Substitutions in a minibinder against a Bordetella hinzii LysR family regulator

The starting design is an 87-residue minibinder that rests its first helix and first strand against a LysR family transcriptional regulator from Bordetella hinzii. All structures and outcomes here are computed predictions, plausible but untested by experiment.

Target sequence: MNRNLSLRHFRAFVAVAKTGSFTVAAKDLFLTQSALTATIQQFEEEIGFKLFDRSTRRVNLTAEAERFEAQAEHILRQFGLAPLLRTDQMA

Starting design: SNLEEVPRDVDIFLRLSEALNEVMAEKGLDPSNFWMSSTFEEEDGEEKVTMSLEYVDDEGNSTEREIEIKNVDNLLKYAREIIDMFQ

Backbone model:
């Protein structure tokens, strides 16, 4: 069984995590909402667990995803990818 | 009992990314031109980890190099080796 993880997976994940919205994150990444949703679903399949809980109108991190979200954002900032995601607007 | 740690593949990916950033900083390289991915394969109980690094120049041309990670306890070694493949 082959699993592939990429900076593009983590960029999509952090964008949704910081905005709380697939719609907003898709706009920030210049993707359609369906393309972003597919990317997140693929990432979840690769890692074997869900990243988000969509039981409310707000999109929230699962307990599993919370364990590495901050580290993922840190890595993206080092690659110059996170500052373009307007991370301060989620505060 | 487990320590509720980050999943192994995610941990390895993030540690490889950090090692790459360290090497790039040492060499004065701009990380924003690089895209990293890792493939985790399992066949008959044997695990193979491959790092792939893509460089995209100002004209949009892409070059990609790969290296097998044979020892996850020394990721900085592989980060140096794959960066050297572009020099």
């Amino acid at each position: 069984m082959n699993r592939n993880l990429s900076l593009r997976h983590f960029r999509a994940f952090v964008a949704v995590a910081k905005t709380g919205s697939f719609t907003v994150a898709a706009k920030d990444l210049f993707l359609t909402q369906s393309a972003l949703t597919a990317t997140i679903q693929q990432f979840e399949e690769e890692i074997g667990f869900k990243l988000f809980d969509r039981s409310t109108r707000r999109v929230n991190l699962t307990a599993e995803a919370e364990r590495f979200e901050a580290q993922a954002e840190h890595i993206l900032r080092q690659f110059g990818l996170a500052p373009l995601l307007r991370t301060d607007q989620m505060a | 009992s487990n320590l509720e740690e980050v999943p192994r593949d995610v941990d390895i990916f993030l540690r490889l990314s950090e090692a790459l950033n360290e090497v790039m900083a040492e060499k004065g390289l701009d990380p924003s031109n690089f895209w990293m991915s890792s493939t985790f394969e399992e066949e008959d109980g044997e695990e193979k980890v491959t790092m792939s690094l893509e460089y995209v120049d100002d004209e949009g041309n892409s070059t990609e190099r790969e290296i097998e990670i044979k020892n996850v306890d020394n990721l900085l070694k592989y980060a140096r080796e794959i960066i050297d493949m572009f020099q």

Along the binder's helix, V6, V10, F13 and L14 cover a largely nonpolar surface that includes target F10 and F68, while binder D9 forms a salt bridge with target R3. The binder's strand pairs with the target's N-terminal backbone through M36, S38, F40 and E42. Each design below is made from the best one so far, called the reference, which is initially the starting design.

1. Q: Binder loop residue P31 touches target F79, and strand residue F40 lies against target R3 and L5. Following P31→V/F40→Y, how does binding compare with the reference? A: It is predicted to be far worse. V31 still meets target F79, but Y40 keeps only its backbone hydrogen bond to target R3. The added hydroxyl may fit poorly there, although this pair cannot isolate the cause.

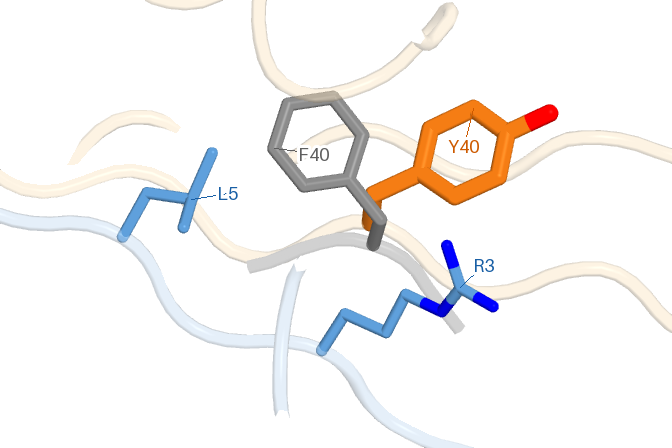
F40→Y beside target R3 and L5, with the old side chain gray, the new one orange and target residues blue. Only one of the repeated predictions is pictured each time, with dashes for its possible hydrogen bonds; the text goes by what most predictions agree on, which may be fewer bonds.

2. Q: In the binder's helix, E4 makes a backbone hydrogen bond to target R67, and L14 touches target F10 and Q71. Which binds more strongly, E4→D/L14→I or the reference? A: The reference, by prediction. D4 has no lasting contact, and I14 trades target F10 for I75. The shorter acid or isoleucine's branching near the backbone could each unsettle the helix.

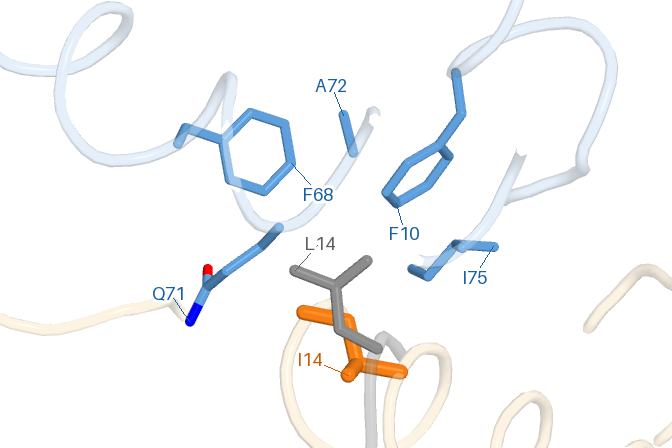
L14→I among target F10, F68, Q71, A72 and I75.

3. Q: Binder E4 bonds to target R67, and binder D9 pairs with target R3. How does E4→Q/D9→N, which neutralizes both acids, affect the design? A: It probably underperforms the reference by a wide margin. Q4 lets go of the target, and N9 exchanges the salt bridge for contact with target L5 and a hydrogen bond to the target E46 backbone. Losing negative charge near these arginines is a plausible cause.

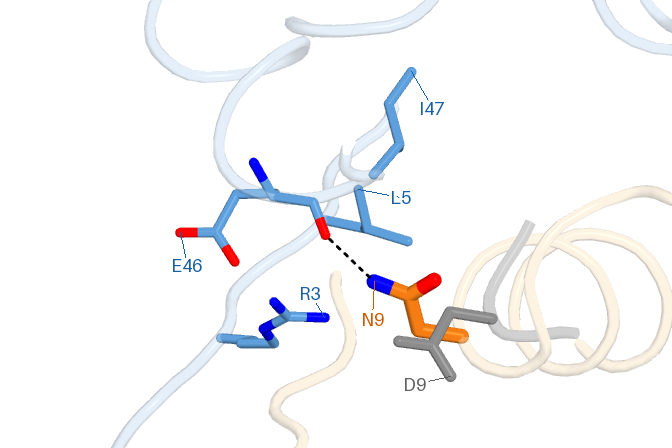
D9→N with target R3, L5, E46 and I47.

4. Q: On the binder's strand, F40 covers target R3 and L5, and E42 pairs with the backbone of target M1. Would F40→M/E42→V be expected to raise or lower binding? A: Lower it sharply, most likely. The backbone bonds survive and V42 adds packing against target M1, but M40 loses the ring's contacts. Flexible methionine may be a poor replacement for a flat aromatic face.

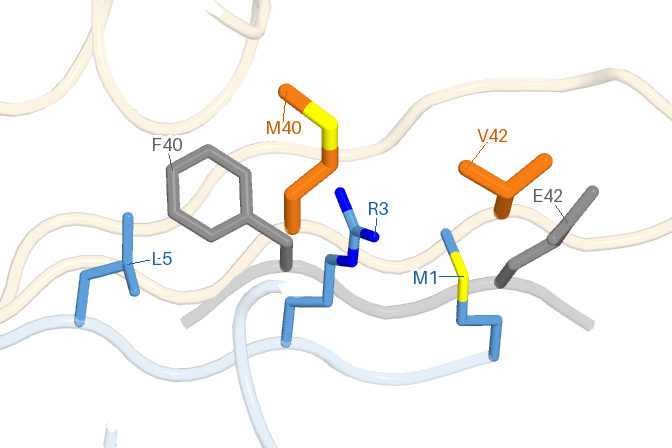
F40→M/E42→V alongside target M1, R3 and L5.

5. Q: Binder E42 shares a backbone hydrogen bond with target M1. True or false: E42→I strengthens binding. A: False; predicted binding is essentially unchanged. I42 only grazes target M1, so that bond seems dispensable. Since isoleucine resembles valine, this points to F40→M as the likelier problem in design 4.

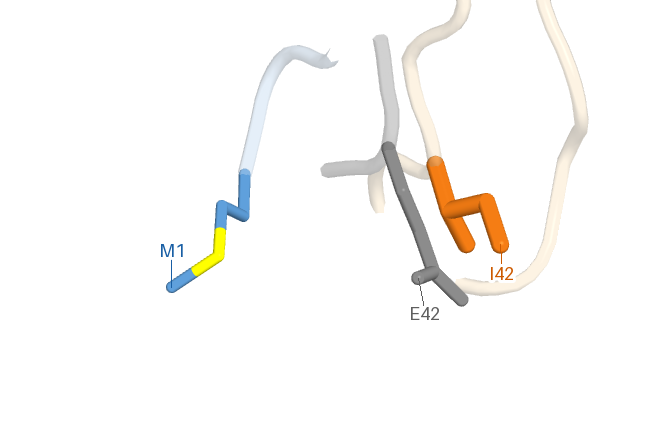
E42→I near target M1.

6. Q: Binder S17, in the helix, touches target I75, while S32, in the loop, just brushes target F79. Is S17→A/S32→R predicted to strengthen or weaken binding? A: Predicted to strengthen it, and this design becomes the reference. A17 meets target F79, R32 reaches target G80, and binder L14 and E18 settle against target I75, though binder E54 loses its salt bridge to target R8. Alanine favors helices and may suit this nonpolar patch better than serine, but either substitution could supply the gain.

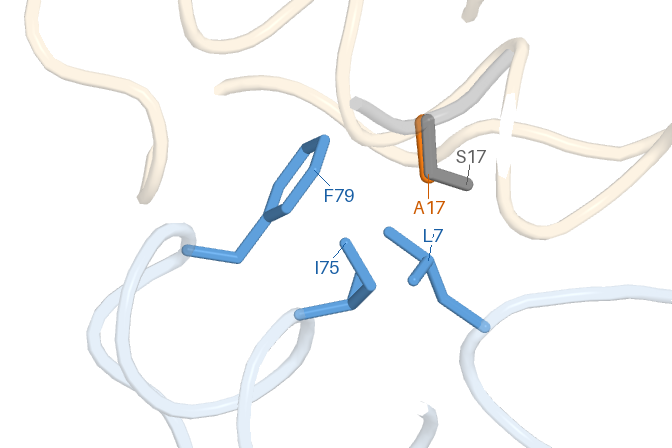
S17→A with target L7, I75 and F79.

7. Q: Binder E5 hardly reaches target R67, whereas L14 now nestles among target F10, Q71, A72 and I75. Following E5→V/L14→F, how does binding compare with the reference? A: It is modelled as comparable. V5 stays peripheral and F14 adds target F68, but binder V6 loses target R67 and F68. The larger ring may simply redistribute packing along the helix.

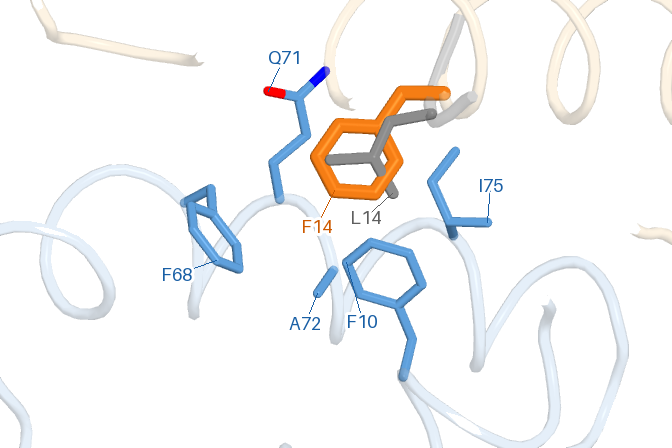
L14→F among target F10, F68, Q71, A72 and I75.

8. Q: Binder F13 projects from the helix onto target L5, S6, L7 and F10, and binder R32 touches target G80. Which binds more strongly, F13→Q/R32→N or the reference? A: The reference, by a large predicted margin. The variant cannot be placed reliably on the target, so its contacts are unknown. Putting a polar amide in a central hydrophobic site is the likelier cause, though R32→N may contribute.

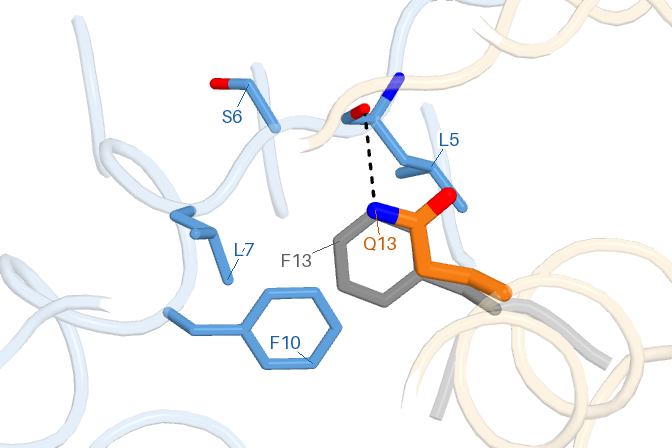
F13→Q with target L5, S6, L7 and F10.

9. Q: Binder M24, in the helix, rests on target F79, and E54, on the second strand, has only slight contact with target R8. How does M24→Q/E54→Q affect the design? A: It probably matches the reference. Q24 largely withdraws from target F79, while Q54 hydrogen-bonds to target R8. These changes may cancel, or both may matter little.

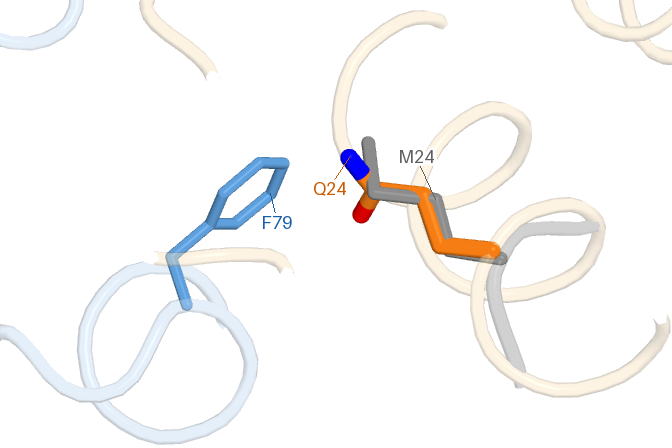
M24→Q beside target F79.

10. Q: Binder E18 sits within the helix, against target I75. Would E18→P be expected to raise or lower binding? A: Most likely lower it, and by a lot. P18 still touches target I75, and the contacts do little to explain so large a drop, although binder V6 loses target F68. Proline lacks the amide hydrogen that a helix needs and probably strains this one.

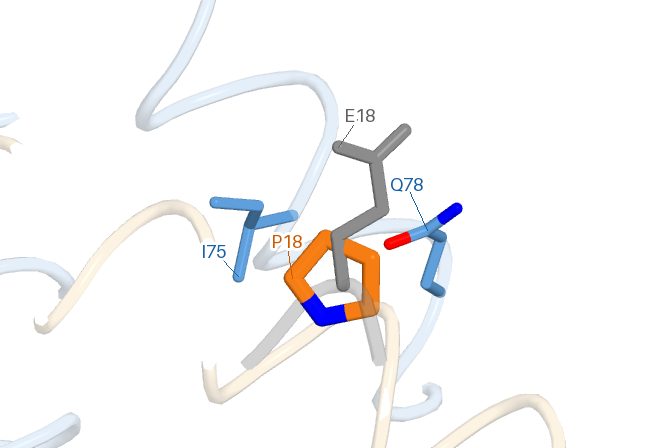
E18→P next to target I75 and Q78.

11. Q: On the binder's strand, S38 bonds through its backbone to target N4 and L5, while T39 touches target N2 and hydrogen-bonds to target N4. True or false: S38→L/T39→K strengthens binding. A: True, predicted binding improves, and both substitutions are carried forward. L38 keeps the backbone pairing with target L5, but the bonds to target N4 disappear. Contacts shift along the helix too: some are lost, while binder L3, E5 and V6 gain target F49, R3 and I47, respectively. Local contacts do not explain the gain, which may come from a reseating of the helix.

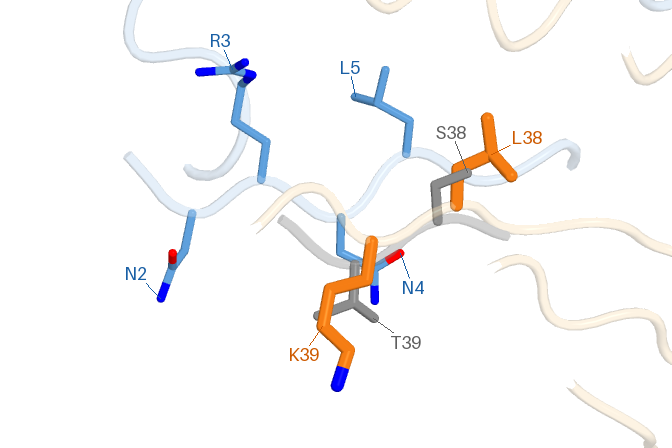
S38→L/T39→K along target N2, R3, N4 and L5.

12. Q: Early in the helix, binder L3 touches target F49 and E64 and bonds through its backbone to target R67, while binder E5 forms a salt bridge with target R3. Is L3→Y/E5→D predicted to strengthen or weaken binding? A: Neither; predicted binding stays about the same. Y3 retains only target F49, and the shorter D5 loses the bridge. A new backbone hydrogen bond from binder N2 to target R3 may compensate.

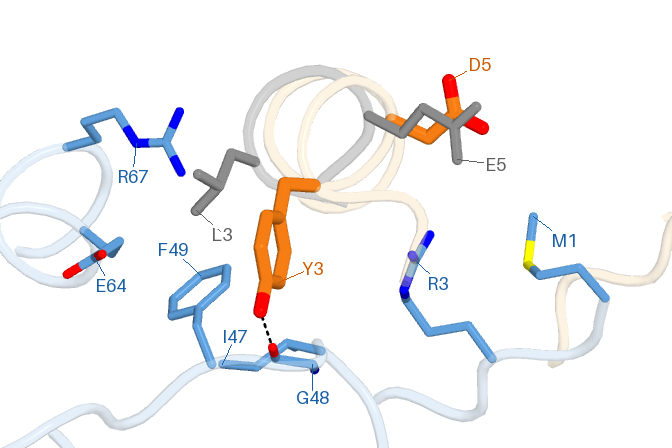
L3→Y/E5→D with target residues including R3, F49, E64 and R67.

13. Q: Binder N2 touches target M1 and bonds to the target I47 backbone, while binder E18 now hydrogen-bonds to target H74 and lies against it and Q78. Following N2→S/E18→R, how does binding compare with the reference? A: It is expected to be comparable. S2 preserves the bond to target I47, and R18 keeps only target Q78. Tolerance of a charge reversal suggests that design 10 suffered from gaining proline more than from losing glutamate.

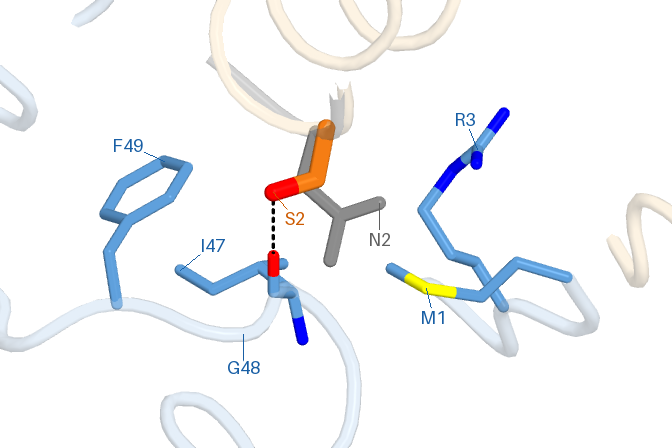
N2→S near target M1, R3, I47, G48 and F49.

14. Q: Binder P7, in the helix, now only skims target R67 and Q71. Which binds more strongly, P7→L or the reference? A: The variant appears stronger in the prediction and becomes the reference. The new leucine lies against target R67 and F68, probably supplying nonpolar packing beyond proline's reach, and it may also steady the helix. Elsewhere, binder R32 gains a backbone bond with target F79, and binder E5 loses its salt bridge.

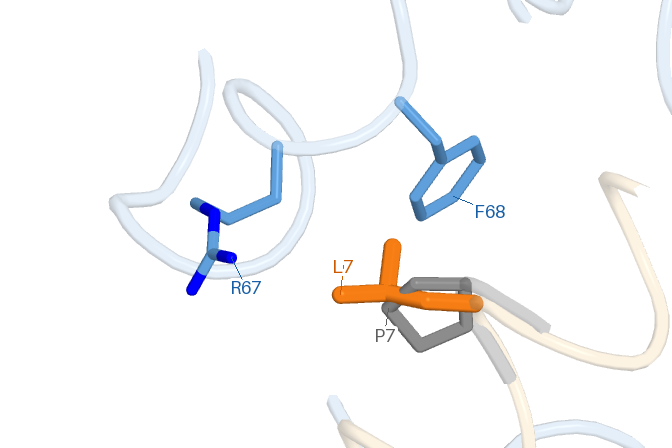
P7→L beside target R67 and F68.

15. Q: Binder L20, in the helix, and P31, in the loop, both rest on target F79. How does L20→M/P31→Y affect the design? A: It probably matches the reference. Both new residues keep that contact and Y31 adds target G80, but binder R32 and F34 lose their hold on the same target loop. The extra bulk seems to displace about as much as it adds.

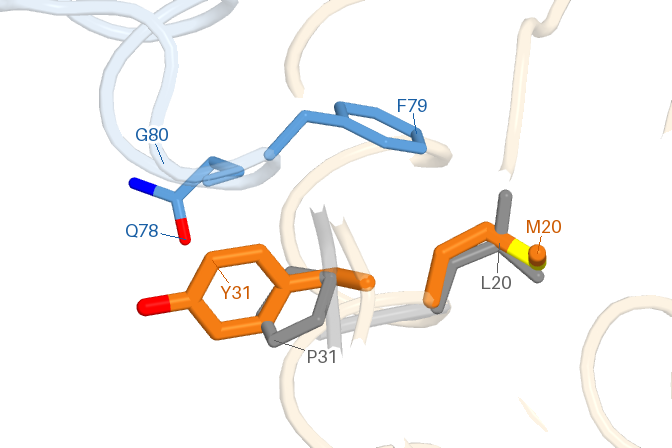
L20→M/P31→Y around target Q78, F79 and G80.

16. Q: Binder P31 still lies against target F79. Would P31→V alone be expected to raise or lower binding? A: Neither; it would likely leave binding unchanged. Valine, also compact and nonpolar, keeps the contact, though binder R32 loses its backbone bond to target F79. This implicates F40→Y in design 1, with the caution that the reference has since changed.

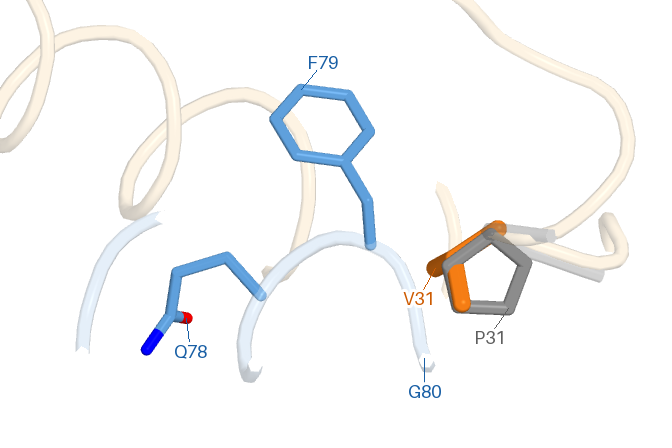
P31→V near target Q78, F79 and G80.

The best design overall is design 14, which carries P7→L/S17→A/S32→R/S38→L/T39→K. It is predicted to bind far better than the starting design, with a confidently modelled interface.

Final design: SNLEEVLRDVDIFLRLAEALNEVMAEKGLDPRNFWMSLKFEEEDGEEKVTMSLEYVDDEGNSTEREIEIKNVDNLLKYAREIIDMFQ

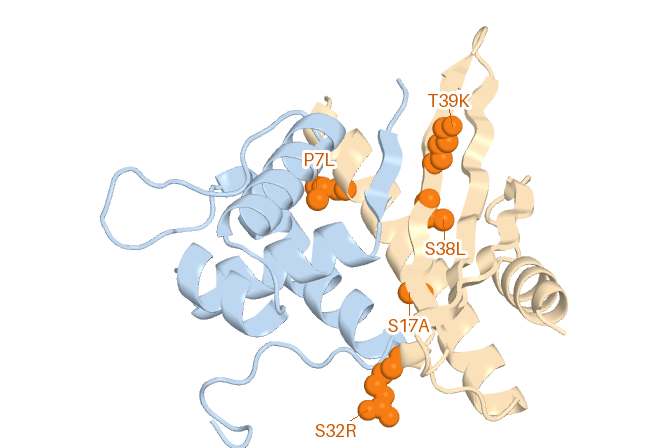
The final complex, with the target pale blue, the binder pale orange and the side chains that differ from the start as orange spheres.

Against this target, the predictions favor a binder strand paired with the backbone of target R3, L5 and L7, beside a helix with a nonpolar face. Phenylalanines at binder positions 13 and 40 appear to anchor this arrangement, although neither is changed alone. The clearest single gain is leucine at binder position 7, against target R67 and F68. Binder A17 with R32, and L38 with K39, are favored as pairs. The predictions also lean toward leucine or phenylalanine at binder position 14, an acid at 9 facing target R3, and nonpolar side chains at 20 and 31 around target F79.

Binder positions 2, 3, 5, 24, 42 and 54 accept the substitutions tried without predicted benefit. The predictions argue against proline at binder position 18 and, on the less certain evidence of paired substitutions, against a polar residue at 13, tyrosine or methionine at 40, neutralizing both E4 and D9, and combining aspartate at 4 with isoleucine at 14.